# Antibody Fv replacements against a Coprococcus catus PqqD family protein

The target is a PqqD family protein from Coprococcus catus, possibly a single domain of it.

Target sequence: MKKIKQFAMKKIADDYILIPRYETAEEMSDVITLSETAAYIYQLVDQCETIAELTEQVSRYYHIDAAVIAADIEETLHQLAAAGLITLSS

Starting Fv, numbered sequentially along each chain: VH: EVKLEESGAELVRPGASVTLSCAASGYTFTNYNVHWVKQPPVGGLEWIGTLAPIFDKRAYNQNFKGRATLTADKSSSTAYMELRSLTSEDSAVYYCTRQAENEDFDEPISPFAYWGQGTSVTVSS VL: DIQMTQSPSSLSASLGGKVTITCQSSQDIKKYLGWYQHKPGKGPRLLIHYASNLAPDIPSRFSGSGSGRDYSFSISNLEPEDTATYYCLQDDKLPLTFGAGTKLELK

All structures and binding effects described here are computed predictions; none has been measured.

## CDR-H3 and CDR-H2 against the target helices

Candidate 1 combines H:p.Glu103Asp and H:p.Phe105Asn in CDR-H3 (H: and L: mark the binder's heavy and light chains; unprefixed residues belong to the target). In the starting design, which serves as the reference, H:Glu103 rests on Lys11, while H:Phe105 lies among Tyr16, Glu36, Ala39, Tyr40, Gln43 and Tyr61. The modelled interface deteriorates sharply, and no reliable binding arrangement emerges. A small amide probably cannot fill the space of an aromatic ring, although the shortened acid may also contribute.

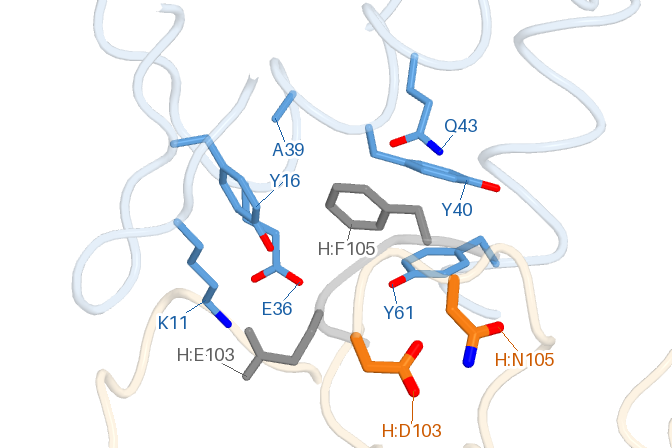
H:p.Phe105Asn and H:p.Glu103Asp, laid onto the reference pose near Lys11, Tyr16 and Tyr40, with old side chains gray, new ones orange and target residues blue. In every panel, a dashed line is a polar contact in that particular model; the discussion ignores those that don't recur across predictions.

Candidate 2 introduces H:p.Thr50Arg and H:p.Phe55Tyr in CDR-H2, with H:p.Pro111Glu in CDR-H3. H:Thr50 grazes His63, H:Pro111 leans on it, and H:Phe55 nestles among Thr37, Tyr62, Ile69, Asp72 and Ile73. The candidate ranks far worse, and its placement is uncertain. Two new charges near His63, or a hydroxyl in a largely nonpolar site, could be responsible.

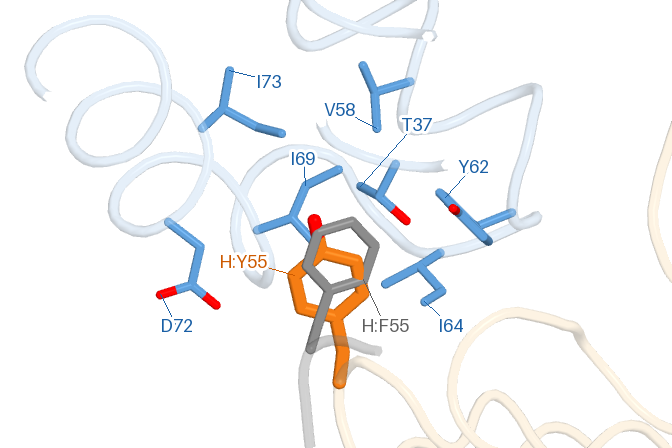
H:p.Phe55Tyr with target Thr37, Tyr62, Ile69, Asp72 and Ile73.

Candidate 3 pairs H:p.Asp104Ser with H:p.Phe105Ala. The aspartate only brushes Gln43, beside the broad patch covered by the phenylalanine. This pair is expected to reduce affinity. No dependable contacts can be assigned, but trimming the ring to a methyl group plausibly leaves that patch uncovered.

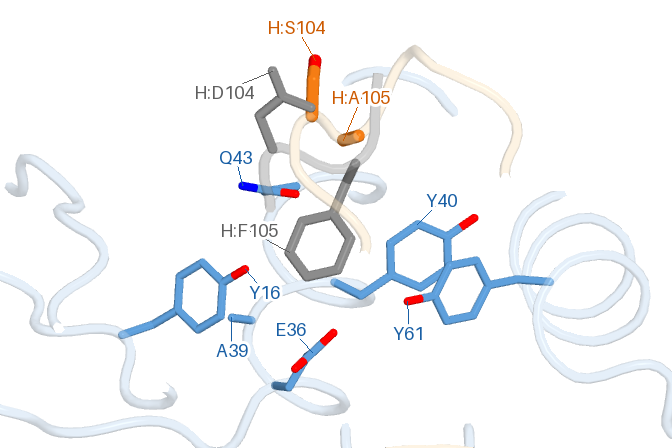
H:p.Phe105Ala and H:p.Asp104Ser beside target Tyr16, Tyr40 and Gln43.

Candidate 4 carries H:p.Thr30Lys in CDR-H1, H:p.Asn102Asp and H:p.Phe105Glu. H:Thr30 has no lasting target contact, H:Asn102 skims Tyr16 and Tyr61, and H:Phe105 sits against both tyrosines. The combination is predicted to be severely damaging and yields no trustworthy pose. Extra acids may suit this region poorly, since it is rich in aromatic rings and already contains Glu36.

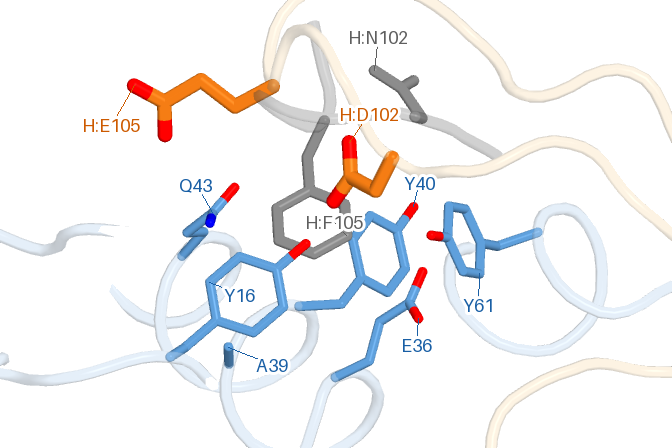
H:p.Phe105Glu and H:p.Asn102Asp near target Tyr16, Glu36 and Tyr61.

## The Arg60–His63 segment and the heavy-chain contacts around it

Candidate 5 makes L:p.Tyr32Asp in CDR-L1 and L:p.Leu94Tyr in CDR-L3. L:Tyr32 lies against Arg60, and L:Leu94 meets the loop residues His63 and Ile64. It ranks far below the reference, with no settled pose. Aspartate could in principle pair with Arg60 but offers no flat surface to support it, and a rigid tyrosine may fit the loop badly.

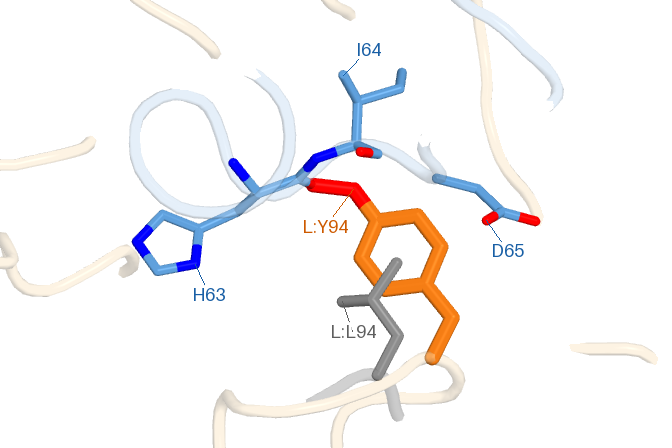
L:p.Leu94Tyr beside target His63, Ile64 and Asp65.

Candidate 6 brings together H:p.Asn31Asp, H:p.Ile54Leu and H:p.Phe105Glu. H:Asn31 lightly touches Asp14 and Glu36, H:Ile54 contacts Thr37, and H:Phe105 covers the site around Tyr40. A large loss of affinity is expected, and the binder cannot be placed with confidence. Both new carboxylates would approach Glu36, so repulsion may compound the loss of the ring.

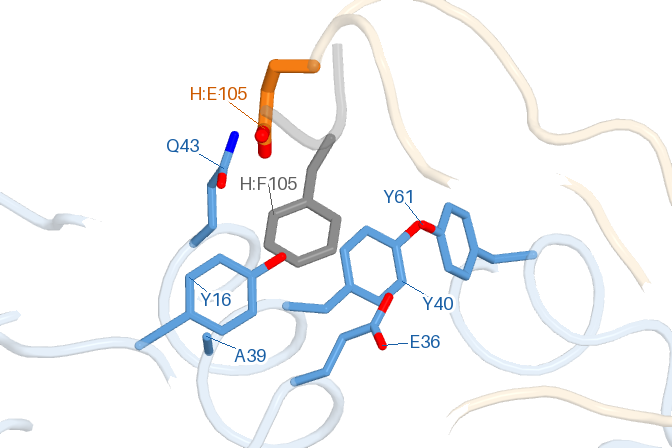
H:p.Phe105Glu laid onto the reference pose, with target Tyr16, Glu36 and Tyr40.

Candidate 7 alters both chains through H:p.Tyr32Ser and L:p.Tyr32Phe. The heavy-chain tyrosine has only glancing contact with Lys11, Asp14 and Glu36, whereas the light-chain one supports Arg60. The pair is predicted to be tolerated, ranking about level, and the reference is kept. H:Ser32 makes no stable contact, while L:Phe32 still meets Arg60, suggesting that the hydroxyl there is dispensable. Elsewhere, H:His35 reaches His63, H:Gln99 hydrogen-bonds to the Tyr61 backbone and H:Glu101 forms a salt bridge with Lys11, but L:Asp91 loses its backbone hydrogen bond to His63.

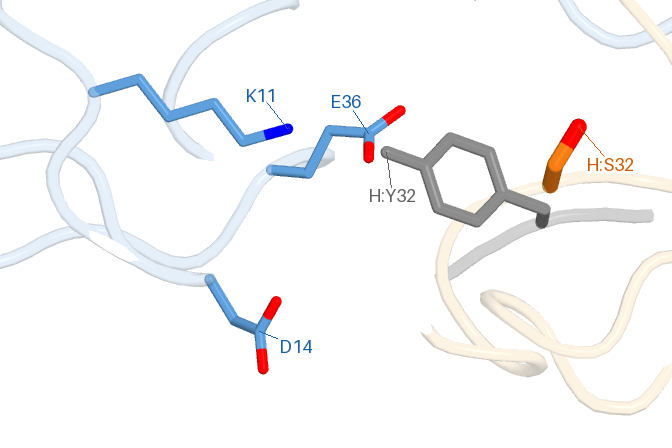
H:p.Tyr32Ser with target Lys11, Asp14 and Glu36.

Candidate 8 consists of H:p.Asn33Met, H:p.Lys57Phe and L:p.Leu94Asn. H:Asn33 hydrogen-bonds to the Tyr62 backbone, H:Lys57 lies along Val68 and pairs with Asp72, and L:Leu94 touches His63 and Ile64. The modelled interface deteriorates greatly, leaving no credible arrangement. Methionine and phenylalanine cannot reproduce the hydrogen bond and salt bridge, which may explain the loss.

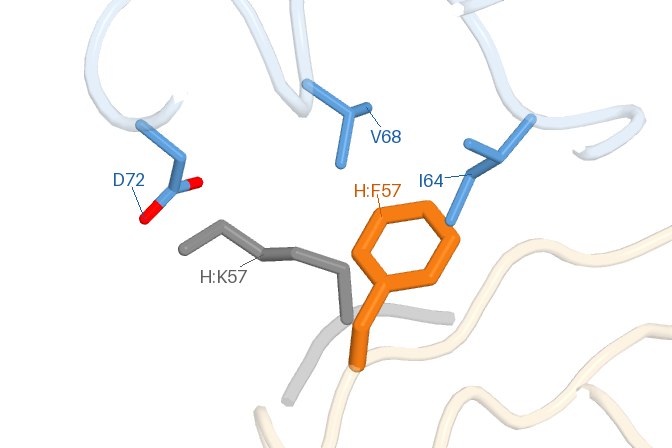
H:p.Lys57Phe laid onto the reference pose, with target Ile64, Val68 and Asp72.

Candidate 9 applies H:p.Asn33Leu, H:p.Thr50Tyr and H:p.Asp104Lys. Of the original residues, H:Asn33 bonds to the Tyr62 backbone, while H:Thr50 and H:Asp104 just reach His63 and Gln43, respectively. These replacements are predicted to be highly damaging, and the pose is unresolved. Position H:33 again loses its amide and H:50 again gains bulk, so a missing hydrogen bond and crowding are both possible causes.

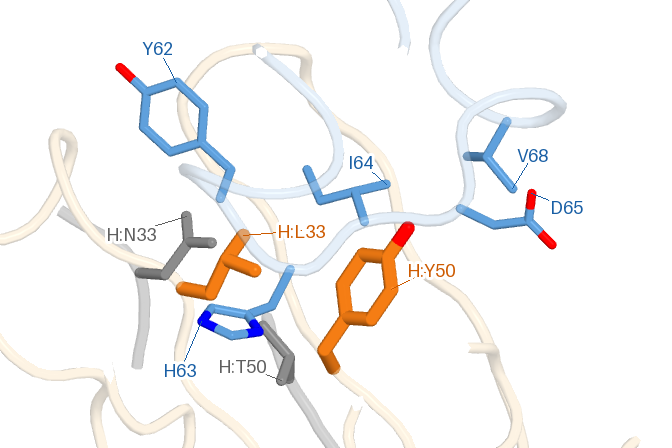
H:p.Thr50Tyr and H:p.Asn33Leu near target Tyr62, His63 and Ile64.

Candidate 10 joins H:p.Phe105Glu to L:p.Asp91Thr. H:Phe105 occupies the Tyr16–Tyr40 site, and L:Asp91 both contacts and hydrogen-bonds to His63. It ranks much worse and lacks a reliable pose. Glutamate at H:105 has now accompanied large losses with different partners, which implicates it without isolating it; the hold on His63 may suffer too.

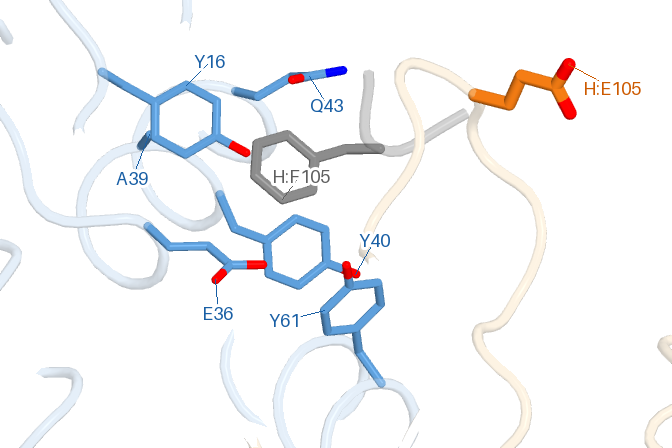
H:p.Phe105Glu laid onto the reference pose among target Tyr16, Ala39, Tyr40 and Gln43.

## Heavy-chain contacts at Lys11, Asp14, Thr37 and Tyr61

Candidate 11 comprises H:p.Thr28Asn and H:p.Ile54Val. H:Thr28 touches and hydrogen-bonds to the loop residue Asp14, and H:Ile54 rests on Thr37. The modelled interface improves, and this candidate becomes the reference. H:Asn28 retains Asp14, now with a backbone hydrogen bond, and H:Val54 meets Tyr62 as well as Thr37. L:Leu96 gains contact with His63, while H:Phe105 loses Tyr61. These conservative changes may allow a small resettling of the binder, but neither can be credited alone.

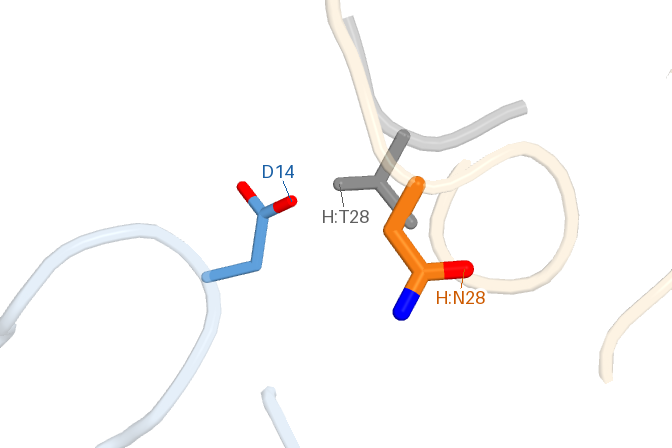
H:p.Thr28Asn beside target Asp14.

Candidate 12 adds H:p.Glu101Ile and H:p.Ile109Val in CDR-H3. The glutamate is only marginally in contact with Lys11, and the isoleucine lies on Tyr61. The pair is expected to enhance affinity, and both replacements are carried forward in a new reference. H:Ile101 still only grazes Lys11 and H:Val109 keeps Tyr61, while H:Asn31 now leans on Glu36 and H:Glu103 on Lys11. The nearly unchanged contacts at the replaced positions do not explain the gain, though removing an acid near Glu36 might help.

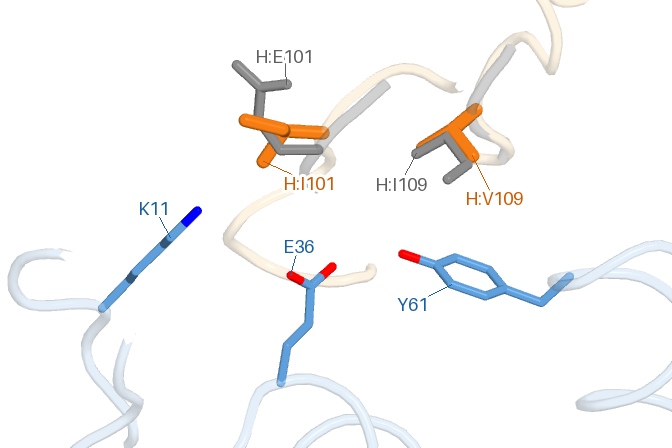
H:p.Ile109Val and H:p.Glu101Ile with target Lys11, Glu36 and Tyr61.

Candidate 13 combines the reversion H:p.Val54Ile with H:p.Gln99Arg. H:Val54 contacts Thr37 and Tyr62, and H:Gln99, at the base of CDR-H3, brushes Tyr61 and Tyr62. The ranking is essentially unchanged, so neither is adopted. H:Ile54 keeps both of valine's partners. H:Arg99 forms a salt bridge with Glu36 and lies against Tyr61, hydrogen-bonding to it. Hydrogen bonds also appear from H:Asn28 and H:Asn31 to Asp14 and from H:Asn102 to Tyr61, while H:Glu103 leaves Lys11. The cost of shielding polar groups from water may offset the added bonds.

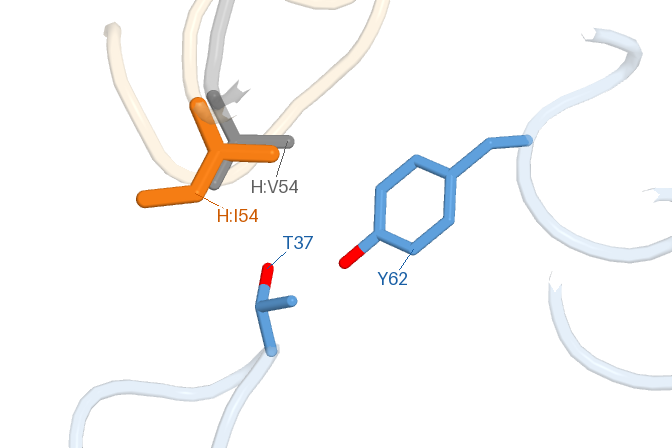
H:p.Val54Ile against target Thr37 and Tyr62.

## The Tyr16–Tyr40 site and the His63 loop

Candidate 14 introduces H:p.Asn102Gly, H:p.Phe105Met and H:p.Pro111Asp. In the current reference, H:Asn102 skims Tyr16, H:Pro111 rests on His63, and H:Phe105 contacts Met9, Tyr16, Glu36, Ala39, Tyr40 and Gln43. Affinity is expected to fall steeply. H:Met105 reaches only Tyr16 and Tyr40, and neither H:Gly102 nor H:Asp111 holds a steady contact. H:Phe55 loses Thr37, and the salt bridge from H:Lys57 to Asp72 breaks. New hydrogen bonds from H:Asn31 to Glu36, H:Gln99 to the Tyr61 backbone and H:Ser110 to His63 do not compensate. Methionine may be too slender for the site, and gaining glycine while losing proline could loosen the loop.

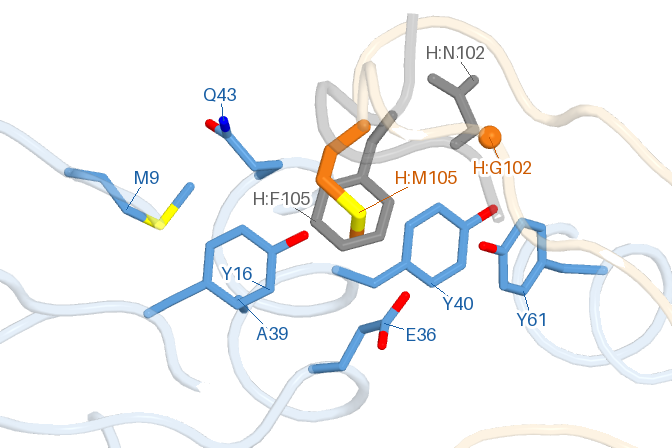
H:p.Phe105Met and H:p.Asn102Gly near target Met9, Tyr16 and Tyr40.

Candidate 15 carries H:p.Glu103Asp, H:p.Phe105Ser and L:p.Leu96His. H:Glu103 contacts Lys11 and makes a backbone hydrogen bond with Tyr16, H:Phe105 fills the neighbouring site, and L:Leu96 touches His63. The modelled interface deteriorates drastically, with no dependable pose. As in candidate 1, a shorter acid accompanies a small polar residue at H:105, and the lost aromatic surface is a likely contributor.

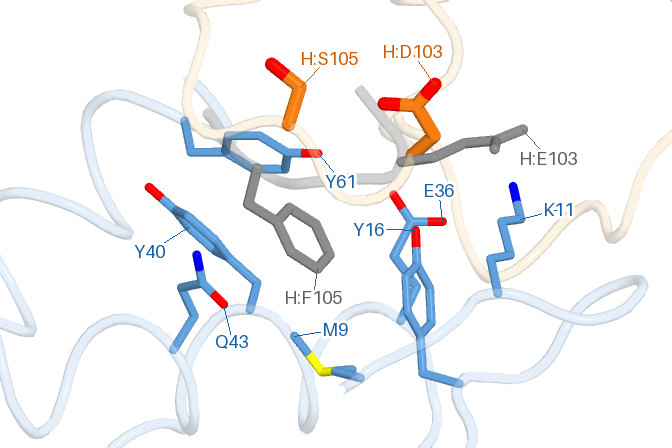
H:p.Phe105Ser and H:p.Glu103Asp laid onto the reference pose, with target Lys11, Tyr16 and Tyr40.

Candidate 16 makes H:p.Tyr32Val, H:p.Phe105Trp and L:p.Leu94Arg. In this reference, H:Tyr32 touches and hydrogen-bonds to Glu36, H:Phe105 spans the site from Met9 to Gln43, and L:Leu94 contacts His63. The set is predicted to be advantageous and becomes the reference. H:Val32 has no stable partner, and H:Trp105 covers Tyr16, Ala39, Tyr40 and Gln43 but not Met9 or Glu36. L:Arg94 lies along His63 and Ile64, hydrogen-bonds to the His63 backbone and forms a salt bridge with Asp65. H:Gln99 gains a hydrogen bond to the Tyr61 backbone, while H:His35 and L:Leu96 draw back from His63. Tryptophan preserves an aromatic face, and arginine offers reach and charge that tyrosine and asparagine lack; either could underlie the gain.

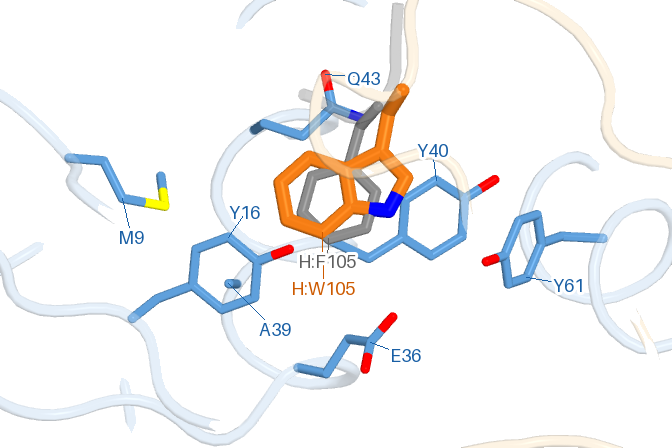
H:p.Phe105Trp among target Tyr16, Ala39, Tyr40 and Gln43.

Candidate 17 pairs H:p.Ile101Thr with L:p.Leu96Ile. H:Ile101 lightly touches Lys11, Glu36 and Tyr61, and L:Leu96 grazes His63. It ranks worse than the reference and is not retained. H:Thr101 still brushes Glu36 and Tyr61 but no longer Lys11, L:Ile96 remains marginal at His63, and H:His35 regains that histidine. Such small contact shifts leave the decline unexplained.

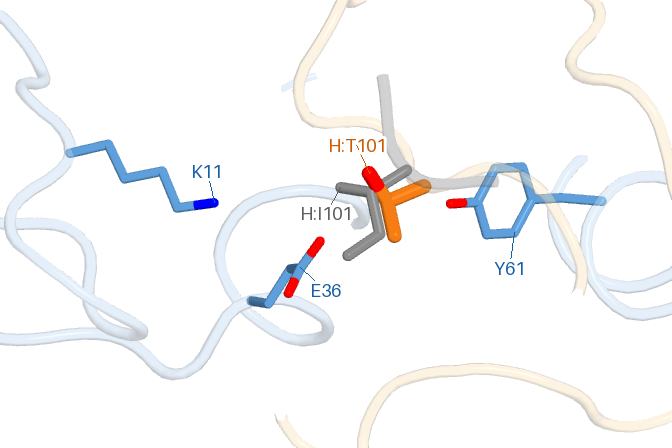
H:p.Ile101Thr with target Lys11, Glu36 and Tyr61.

## The interface as a whole

Candidate 16 is the best design overall, carrying H:p.Thr28Asn, H:p.Tyr32Val, H:p.Ile54Val, H:p.Glu101Ile, H:p.Phe105Trp, H:p.Ile109Val and L:p.Leu94Arg. It ranks far better than the starting design, and its predicted interface is moderately confident.

Final sequence: VH: EVKLEESGAELVRPGASVTLSCAASGYNFTNVNVHWVKQPPVGGLEWIGTLAPVFDKRAYNQNFKGRATLTADKSSSTAYMELRSLTSEDSAVYYCTRQAINEDWDEPVSPFAYWGQGTSVTVSS VL: DIQMTQSPSSLSASLGGKVTITCQSSQDIKKYLGWYQHKPGKGPRLLIHYASNLAPDIPSRFSGSGSGRDYSFSISNLEPEDTATYYCLQDDKRPLTFGAGTKLELK

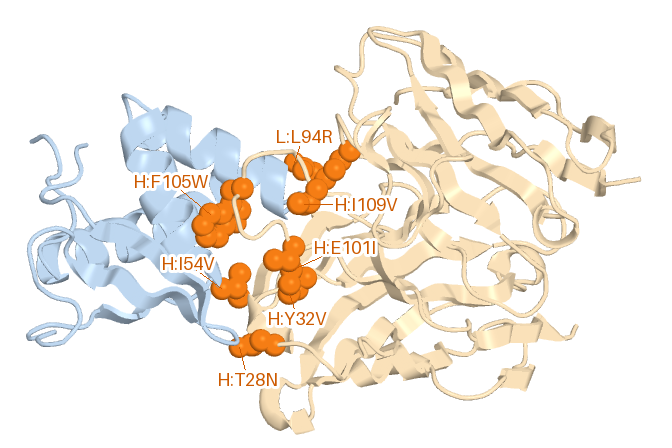
The whole final complex, with the target pale blue, the binder pale orange and side chains that differ from the start as orange spheres.

The predictions favor aromatic residues at the main packing sites: tryptophan or phenylalanine at H:105 against Tyr16, Ala39, Tyr40 and Gln43, and phenylalanine at H:55 among Thr37, Val58, Tyr62, Ile69 and Ile73. Arg60 accepts tyrosine or phenylalanine at L:32. Branched nonpolar residues suit H:54, against Thr37 and Tyr62, and H:109, against Tyr61.

Around these, the favored design matches charges, with H:Lys57 to Asp72, H:Glu103 to Lys11, L:Asp92 to Arg60 and L:Arg94 to Asp65. H:Asn33 and H:Gln99 hydrogen-bond to the backbone of Tyr62 and Tyr61, respectively, while L:Asp91 contacts His63 and H:Asn28 contacts Asp14.

The predictions argue against non-aromatic residues at H:105, nonpolar ones at H:33, bulky ones at H:50 and acids at H:111 or L:32. Every replacement was made alongside others, so these preferences are inferences, best supported at H:105.